# Editing a nanobody against a Pvc16 N-terminal domain-containing protein

The target is a Pvc16 N-terminal domain-containing protein from Paenibacillaceae.

Target sequence: MADYSIVTDIGLSLVKVLREELVPELIAHADGVGLAHPGDKGDMNLSLYLYEIKENTDFRSSDLIDQGDKMRYPSIALDLSYLITAHSASDVLTRAIDEQRIMGKMMQVLHDHNILRGEDLVGSLAGTNGAYRIVKEEIPLETAISLFPNLPYKLSLSYKLGPVYLDSTRTKSVSRVRERHLKVEQS

Starting nanobody (numbered sequentially, not by an antibody scheme): QVQLVESGGGLVQAGGSLRLSCVVSGSVFSSYTLGWYRQAPGKQRELVAAIKRRGSTYYVDSVKGRFTISKDNAKKTVYLQMNSLKPEDTADYFCNLMNFLDPDFDVWGQGTQVTVSS

A model of the two together, with the target as the first chain:
């Protein structure tokens, strides 16, 4: 069951996978990869910024889900878009090289590891059978630049994760309760 | 509780070989990246080799081509095969479980001494 924490836990699962593959070869410490706007990265070497959440209408359903004694309202299928940016504290002469190496490896990791599942998953998702596809998303350069208001643009890549199902907490009682009650009263 | 027990260290002449073993107690062996670190007297502990959850490996440049990290999931054991040993490889060697969910939490063994004589 995917409660509201699924949005955070998808992000943390992605961070875990990138930490596992980039540390220590290109990023010295695990806390060098985290969820942040690239302008608020602190000491990070790779920032992942959730910049857009869209409903995925290809998976939309209006049907109630049978749960025995009750019906659940449909889940919302979401796509999560992350802007991923590398950062280096090196000298100006080597900084761009470091950042491009990190971005290159990051692309390779997400290309080769394009589904989050099983032991990739953390938090409320741990131990579930969920599987979340990672797709490199082409965005216009002007859009990427607009995500750096009052900041110098840095090479950034967009990745989309989904579908992510956010469950409704609403349920509807089924007529079985009424039928069960009538049987008791007639006997 | 997770516990790590290193073995296989000792005295060896330069050019020789040693195989270090680290037995991991607990059911979490396959879920972690496992690493071998070393610490020479008066120096900071350094990562020597790591084997990722999915099987890929990392080596520091000074040991590439000479050292091989591997693991046996059934025996919950990680190995460091050290060939063509040099006096600068002399150090205490430690294995470690790397925790990428909580980087403030990690688990270390007691270490095993490797001495390479000239």
């Amino acid at each position: 069951m995917a409660d509201y924490s699924i949005v955070t836990d998808i992000g943390l699962s992605l961070v875990k996978v990138l930490r596992e593959e980039l540390v220590p070869e290109l990023i010295a410490h695990a806390d060098g990869v985290g969820l942040a706007h690239p302008g608020d990265k602190g000491d990070m070497n790779l920032s992942l910024y959730l910049y857009e959440i869209k409903e995925n209408t290809d998976f939309r359903s209006s049907d109630l889900i049978d749960q025995g004694d009750k019906m659940r309202y449909p889940s919302i299928a979401l796509d999560l878009s992350y802007l991923i940016t590398a950062h280096s504290a090196s000298d100006v002469l080597t900084r761009a090289i470091d950042e491009q190496r990190i971005m290159g490896k990051m692309m390779q990791v997400l290309h080769d590891h394009n589904i989050l599942r099983g032991e990739d998953l953390v938090g409320s998702l741990a131990g579930t059978n969920g599987a979340y596809r990672i797709v490199k998303e082409e965005i216009p350069l002007e859009t990427a630049i607009s995500l750096f208001p009052n900041l110098p643009y840095k090479l950034s890549l967009s990745y989309k994760l989904g579908p992510v199902y956010l469950d409704s907490t609403r349920t509807k009682s089924v007529s079985r309760v009424r039928e069960r009650h009538l049987k008791v009263e007639q006997s | 509780q997770v516990q790590l027990v290193e073995s296989g260290g000792g005295l060896v002449q330069a050019g020789g070989s040693l195989r270090l073993s680290c037995v991991v107690s607990g059911s979490v062996f396959s879920s972690y990246t496992l690493g071998w670190y070393r610490q020479a007297p008066g120096k900071q502990r350094e990562l020597v080799a790591a084997i990722k959850r999915r099987g890929s490996t990392y080596y520091v440049d000074s040991v590439k081509g000479r050292f091989t990290i591997s693991k046996d999931n059934a025996k919950k054991t990680v190995y460091l095969q050290m060939n063509s040993l040099k006096p600068e490889d002399t150090a205490d060697y430690f294995c470690n479980l790397m925790n990428f969910l909580d980087p403030d939490f990690d688990v270390w063994g007691q270490g095993t001494q490797v001495t390479v004589s000239s």

Nothing here was measured: all structures and effects on binding are computational predictions.

## CDR2 and the acidic surface

Q: The binder's Arg53 forms salt bridges with target Glu20 and Asp120, rests against Glu119 and lies near the like-charged Lys16. Is R53Q something I'd regret ordering?

A: Probably; predicted binding is far worse than for the starting design. No reliable bound structure emerges. Neutral glutamine cannot form salt bridges, which likely explains the loss.

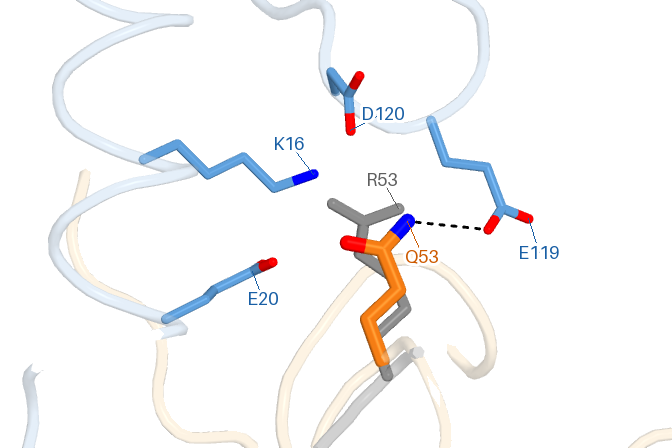
R53Q near target Lys16, Glu20, Glu119 and Asp120, with the old side chain gray, the new one orange and target residues blue. The close-ups each come from a single predicted structure, whose polar contacts are dashed; the text counts only contacts that most of the models share.

Q: Tell me plainly whether R53N, replacing the same salt-bridging arginine, helps or harms binding.

A: It harms predicted binding, and again the binder's placement is uncertain. Both amides lack arginine's charge and reach, suggesting that this acidic patch needs a long, positive side chain. Arg53 stays.

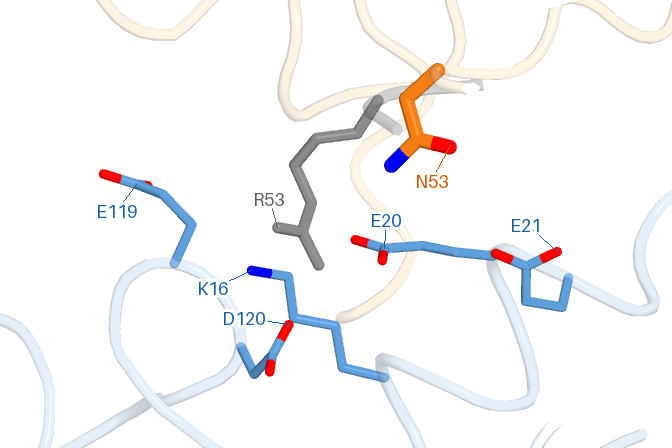
R53N with target Lys16, Glu20, Glu21, Glu119 and Asp120.

## The edges of the interface

Q: Tyr58, in the binder's CDR2, lies against target Pro24 and Glu25. What would you expect from Y58F?

A: Expect roughly unchanged binding. Phe58 keeps only the Pro24 contact, and binder Arg54 loses its salt bridge to target Asp120. The hydroxyl seems dispensable, but the edit is not kept.

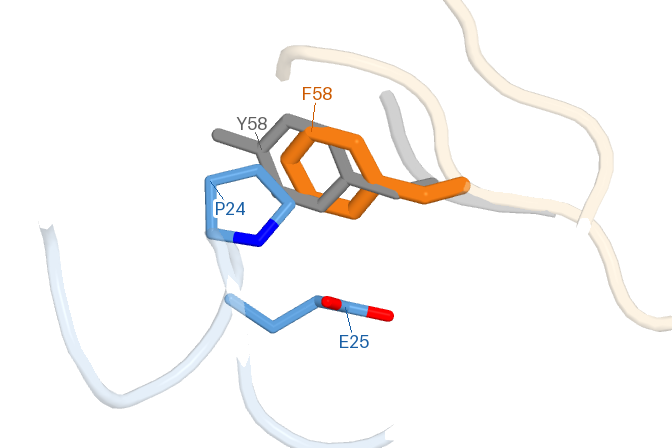
Y58F beside target Pro24 and Glu25.

Q: Pro103, in the binder's CDR3, touches target Ala30. Is the P103V mutant expected to keep, gain or lose binding?

A: It is likely to keep it. Valine touches target Asp31 as well as Ala30, apparently too small an addition to matter. Proline remains.

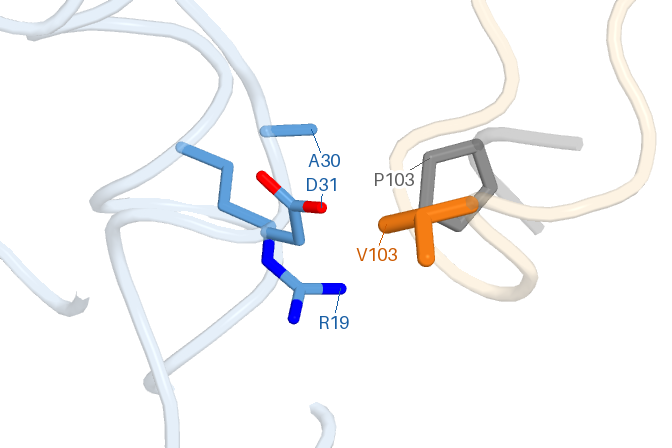
P103V with target Arg19, Ala30 and Asp31.

Q: Y58D swaps the binder's ring on target Pro24 and Glu25 for an acid. What is the expected affinity change?

A: None to speak of. Asp58 sits against the like-charged Glu25, and binder Lys52 loses its salt bridge to that residue. Binder Ala50 and Met98 now contact Pro24, perhaps compensating. Position 58 looks tolerant, and tyrosine stays.

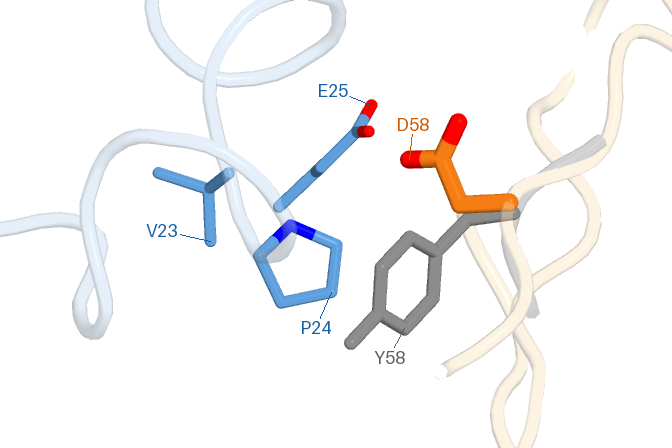
Y58D beside target Val23, Pro24 and Glu25.

Q: Ser30, in the binder's CDR1, only grazes target Glu119. Would I regret ordering S30D?

A: Not really; predicted binding is about the same. Asp30 is just as loosely engaged, which may be why its negative charge costs little. Elsewhere, binder Leu101 trades target Lys16 for Leu12. The edit is dropped.

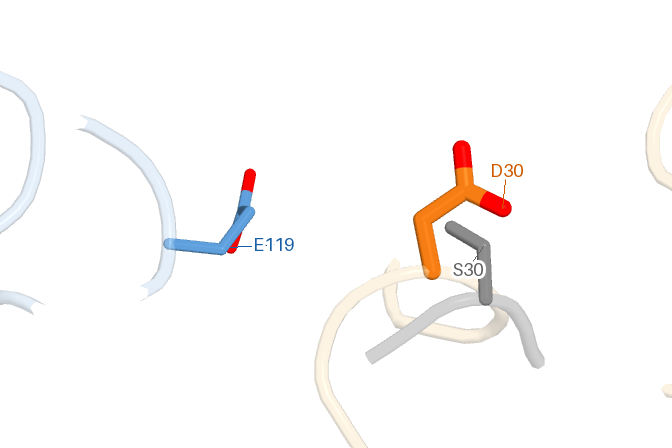
S30D near target Glu119.

Q: The binder's neighboring Ser31 also hardly reaches target Glu119. Does S31Y help or harm?

A: Neither, really, in the prediction. The ring does settle against Glu119, but covering a charged side chain probably offers little. The starting sequence is still the best design so far.

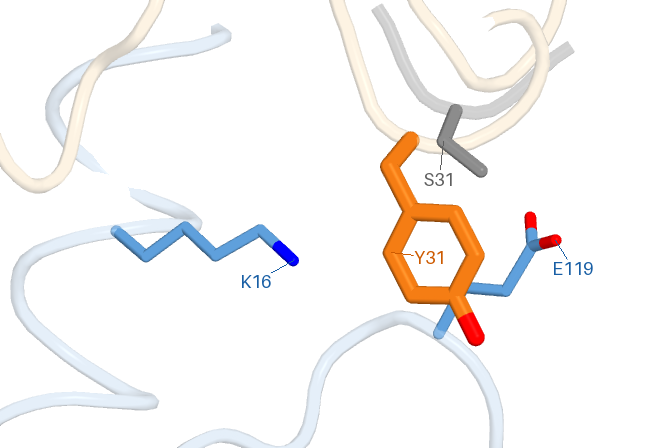
S31Y with target Lys16 and Glu119.

## The middle of CDR3

Q: The binder's Leu101 contacts target Lys16 and Val122. What would you expect if L101Y were tested against the target?

A: Expect stronger binding, probably. Tyr101 keeps Val122 and touches Leu12 in place of Lys16. Its broad ring plausibly spans these two hydrophobic residues better than leucine does. This mutant becomes the best design so far.

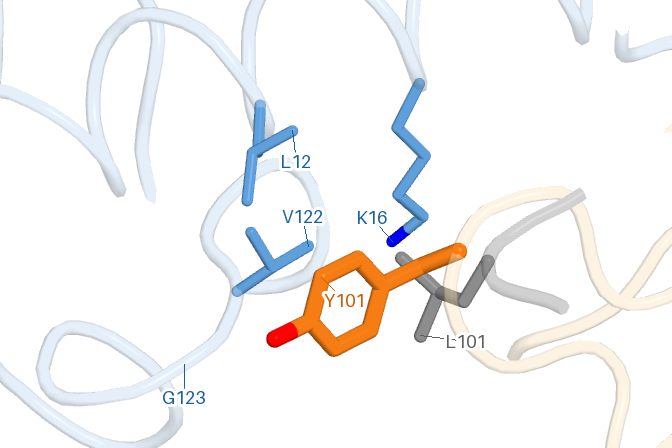
L101Y among target Leu12, Lys16, Val122 and Gly123.

Q: The binder's Phe100 nestles against target Arg19, Glu20, Val23 and Ala30, and its backbone hydrogen-bonds to Arg19. Should F100I keep, gain or lose binding?

A: It is likely to lose binding relative to the L101Y design. Ile100 only brushes Arg19, and the binder shifts. Its CDR1 picks up contacts with target Glu119 and Lys16, but its Arg54 loses bonds to His113 and Asp120, and its Tyr101 leaves Val122. Short, branched isoleucine probably cannot fill the ring's space, so Phe100 stays.

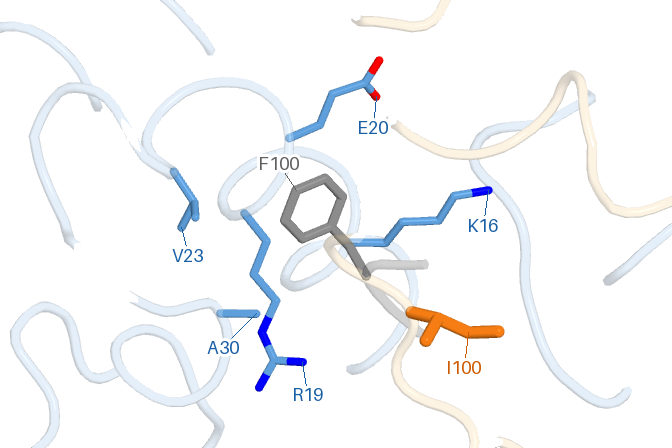
F100I with target Lys16, Arg19, Glu20, Val23 and Ala30.

Q: Y101R replaces the binder's ring on target Leu12 and Val122. What is the expected affinity change?

A: A large decrease. Arg101 loses both contacts and instead forms a salt bridge with target Asp31. A charged group likely suits the hydrophobic patch poorly, and the new bridge does not make up for leaving it. Tyr101 is retained.

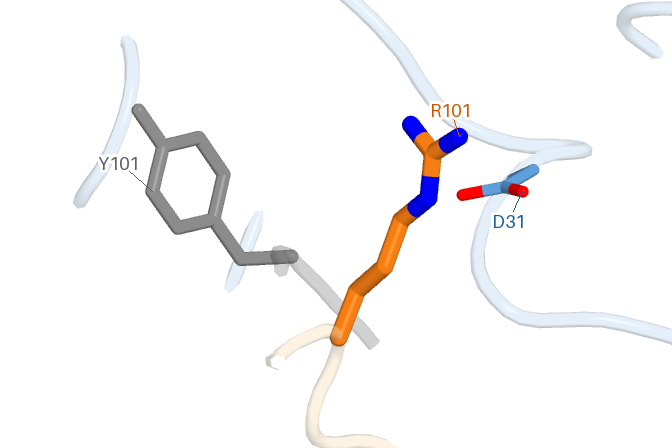
Y101R with target Asp31, the old binder superimposed on the new pose.

## Position 52 and the target backbone

Q: In the best design so far, the binder's CDR2 residue Lys52 hydrogen-bonds to the backbone of target Glu20. Is K52H an order I'd regret?

A: Probably; predicted binding gets worse. His52 touches Glu20 and Glu21 and hydrogen-bonds to Glu21, but the Glu20 backbone bond is gone. A shorter, mostly neutral ring may be a poor substitute for a flexible cation among these acids. Lysine stays.

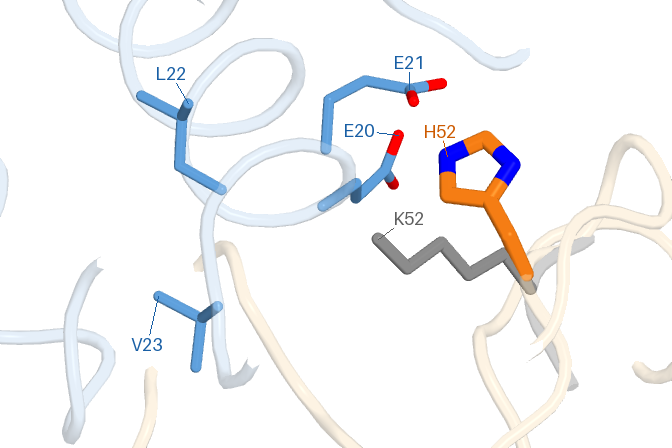
K52H with target Glu20, Glu21, Leu22 and Val23.

Q: K52Y+Y101F replaces that same binder lysine and removes the hydroxyl from the ring on target Leu12 and Val122. Plainly, does it help or harm?

A: It harms predicted binding greatly, leaving no dependable model of the complex. Losing the charge at 52 would fit the histidine result, but neither edit is tested alone, so the blame cannot be assigned. Neither is kept.

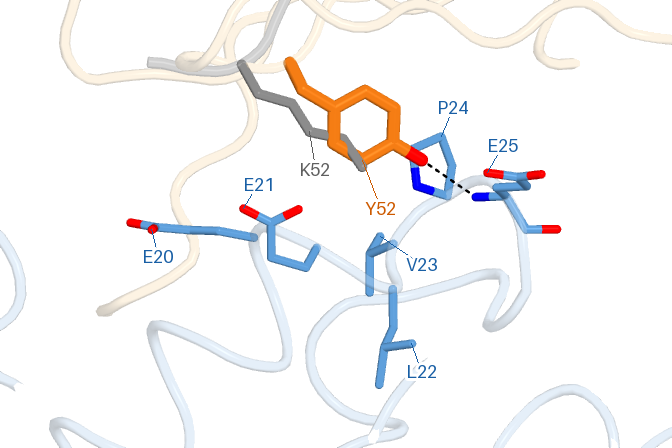
The K52Y edit with target Glu20 through Glu25.

## The flanks of the binding site

Q: In the best design so far, the binder's Pro103 makes no consistent contact with the target. What would you expect from P103L?

A: Expect stronger binding. Leu103 lies against target Arg19, Ala30 and Asp31, and binder Ser30 gains a hydrogen bond to Glu119. Leucine's extra length may explain why it reaches Arg19 when valine did not, although valine was tried before L101Y. P103L joins L101Y in the best design so far.

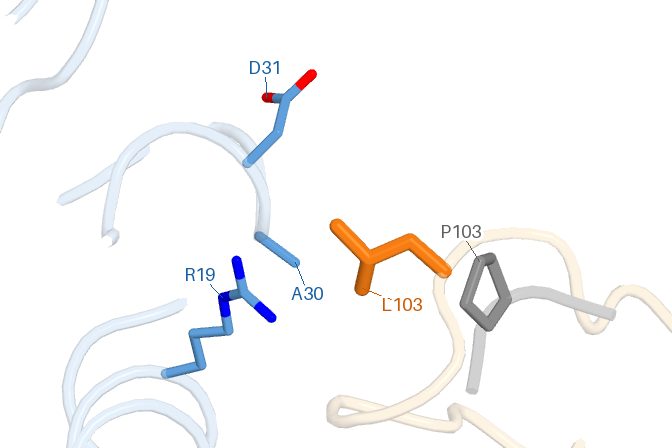
P103L with target Arg19, Ala30 and Asp31.

Q: The binder's Ser30 now hydrogen-bonds to target Glu119. Its Lys52 bonds to the backbone of Glu20 and Glu21, touches Glu21 and forms a salt bridge with Glu25. I would be grateful to learn how S30K+K52R is expected to fare.

A: It is likely to gain binding, and both edits are carried forward. Lys30 rests against Glu119 without the hydrogen bond. Arg52 keeps the Glu21 contact and Glu25 bridge while bonding to the backbone of Glu20 and Val23. Arginine's several hydrogen-bond donors may suit this backbone, and Lys30 adds positive charge near an acid, but their contributions cannot be separated.

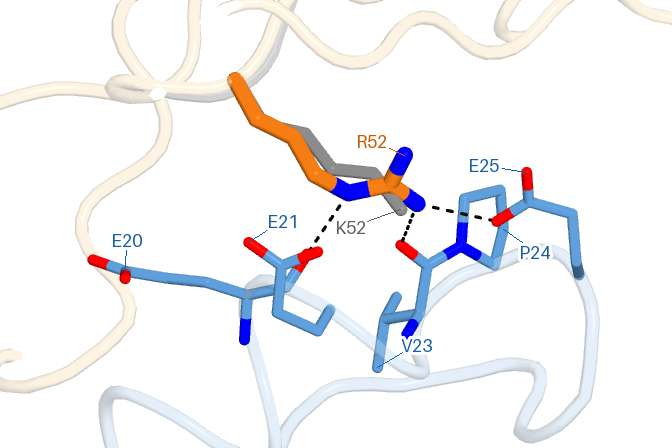
The K52R edit with target Glu20, Glu21, Val23, Pro24 and Glu25.

## Around target His113, Arg19 and Glu119

Q: The binder's CDR2 residue Arg54 forms salt bridges with target Glu21 and Asp120, and both touches and hydrogen-bonds to His113. Its Phe100 still contacts Arg19, Glu20, Val23 and Ala30. What is the expected affinity change for R54Y+F100M?

A: A large decrease. Tyr54 keeps the His113 contacts and hydrogen-bonds to Asp120, but both salt bridges vanish. Met100 loses Ala30. Either change could contribute, and the pair is dropped.

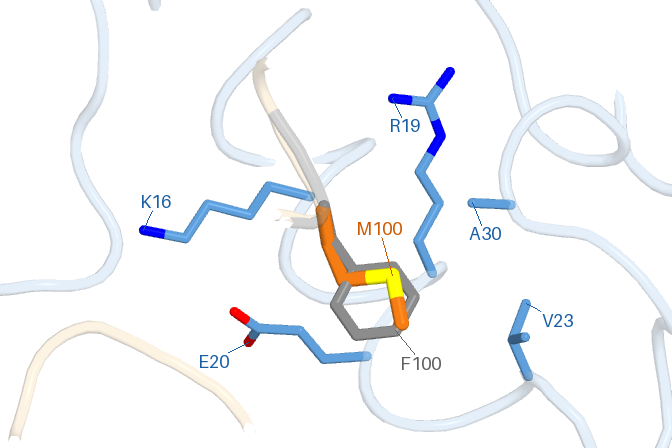
The F100M edit of the double mutant, with target Lys16, Arg19, Glu20, Val23 and Ala30.

Q: Would I regret ordering F100M alone, replacing only that four-residue contact made by the binder's ring?

A: Probably; predicted binding gets worse, though less so than with the pair, implying that R54Y carries its own cost. Met100 keeps the backbone bond to target Arg19 and contacts with Arg19, Glu20 and Val23, but misses Ala30. Like isoleucine, it seems unable to cover the same surface as the ring. Phe100 stays.

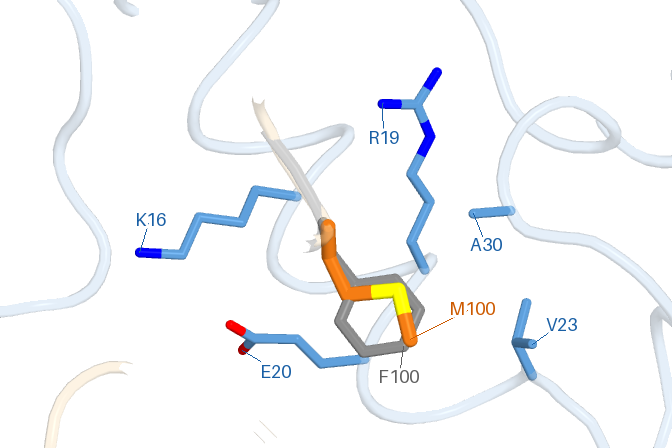
F100M alone, with target Lys16, Arg19, Glu20, Val23 and Ala30.

Q: The binder's Lys30 lies against target Glu119, and its Ser31 hydrogen-bonds to that residue. Tell me plainly whether K30N+S31K helps or harms.

A: Neither, really; predicted binding holds about level. Asn30 scarcely touches Glu119, while Lys31 takes over the contact without serine's hydrogen bond. Moving the charge along by one residue may simply be an even trade. The pair is not adopted.

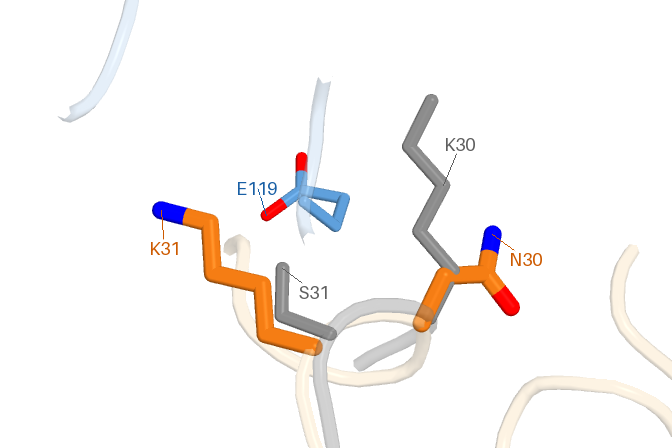
K30N+S31K beside target Glu119.

## What this target wants

The best design overall is S30K+K52R+L101Y+P103L. It is predicted to bind far better than the start, with a confidently modelled interface.

Final sequence: QVQLVESGGGLVQAGGSLRLSCVVSGSVFKSYTLGWYRQAPGKQRELVAAIRRRGSTYYVDSVKGRFTISKDNAKKTVYLQMNSLKPEDTADYFCNLMNFYDLDFDVWGQGTQVTVSS

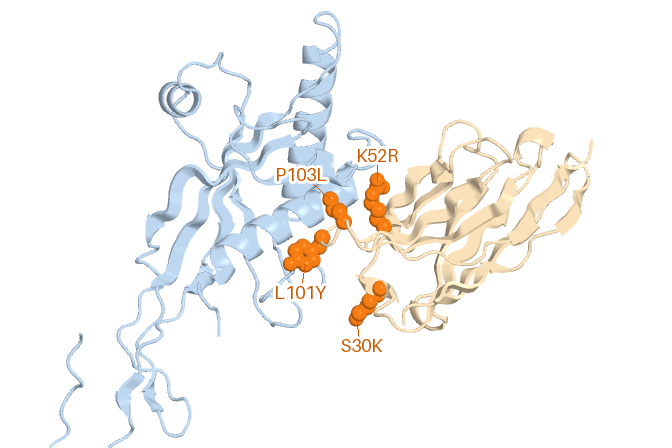
The final complex, with the target pale blue, the binder pale orange and side chains that differ from the start as orange spheres.

The predictions favor long, positive side chains in the binder's CDR2. Arg52 engages target Glu25 and the nearby backbone, Arg53 bridges Glu20 and Asp120, and Arg54 meets Glu21, Asp120 and His113.

In the binder's CDR3, they favor large side chains with ample nonpolar surface: Phe100 against target Arg19, Glu20, Val23 and Ala30, Tyr101 across Leu12 and Val122, and Leu103 reaching Arg19, Ala30 and Asp31. Binder positions 30, 31 and 58 appear more forgiving.

The predictions argue against neutral replacements at binder positions 52 to 54, most directly at 53, against trading the ring at 100 for isoleucine or methionine, and against arginine at 101. A new contact, even a salt bridge, need not improve predicted binding when it comes at the expense of these interactions.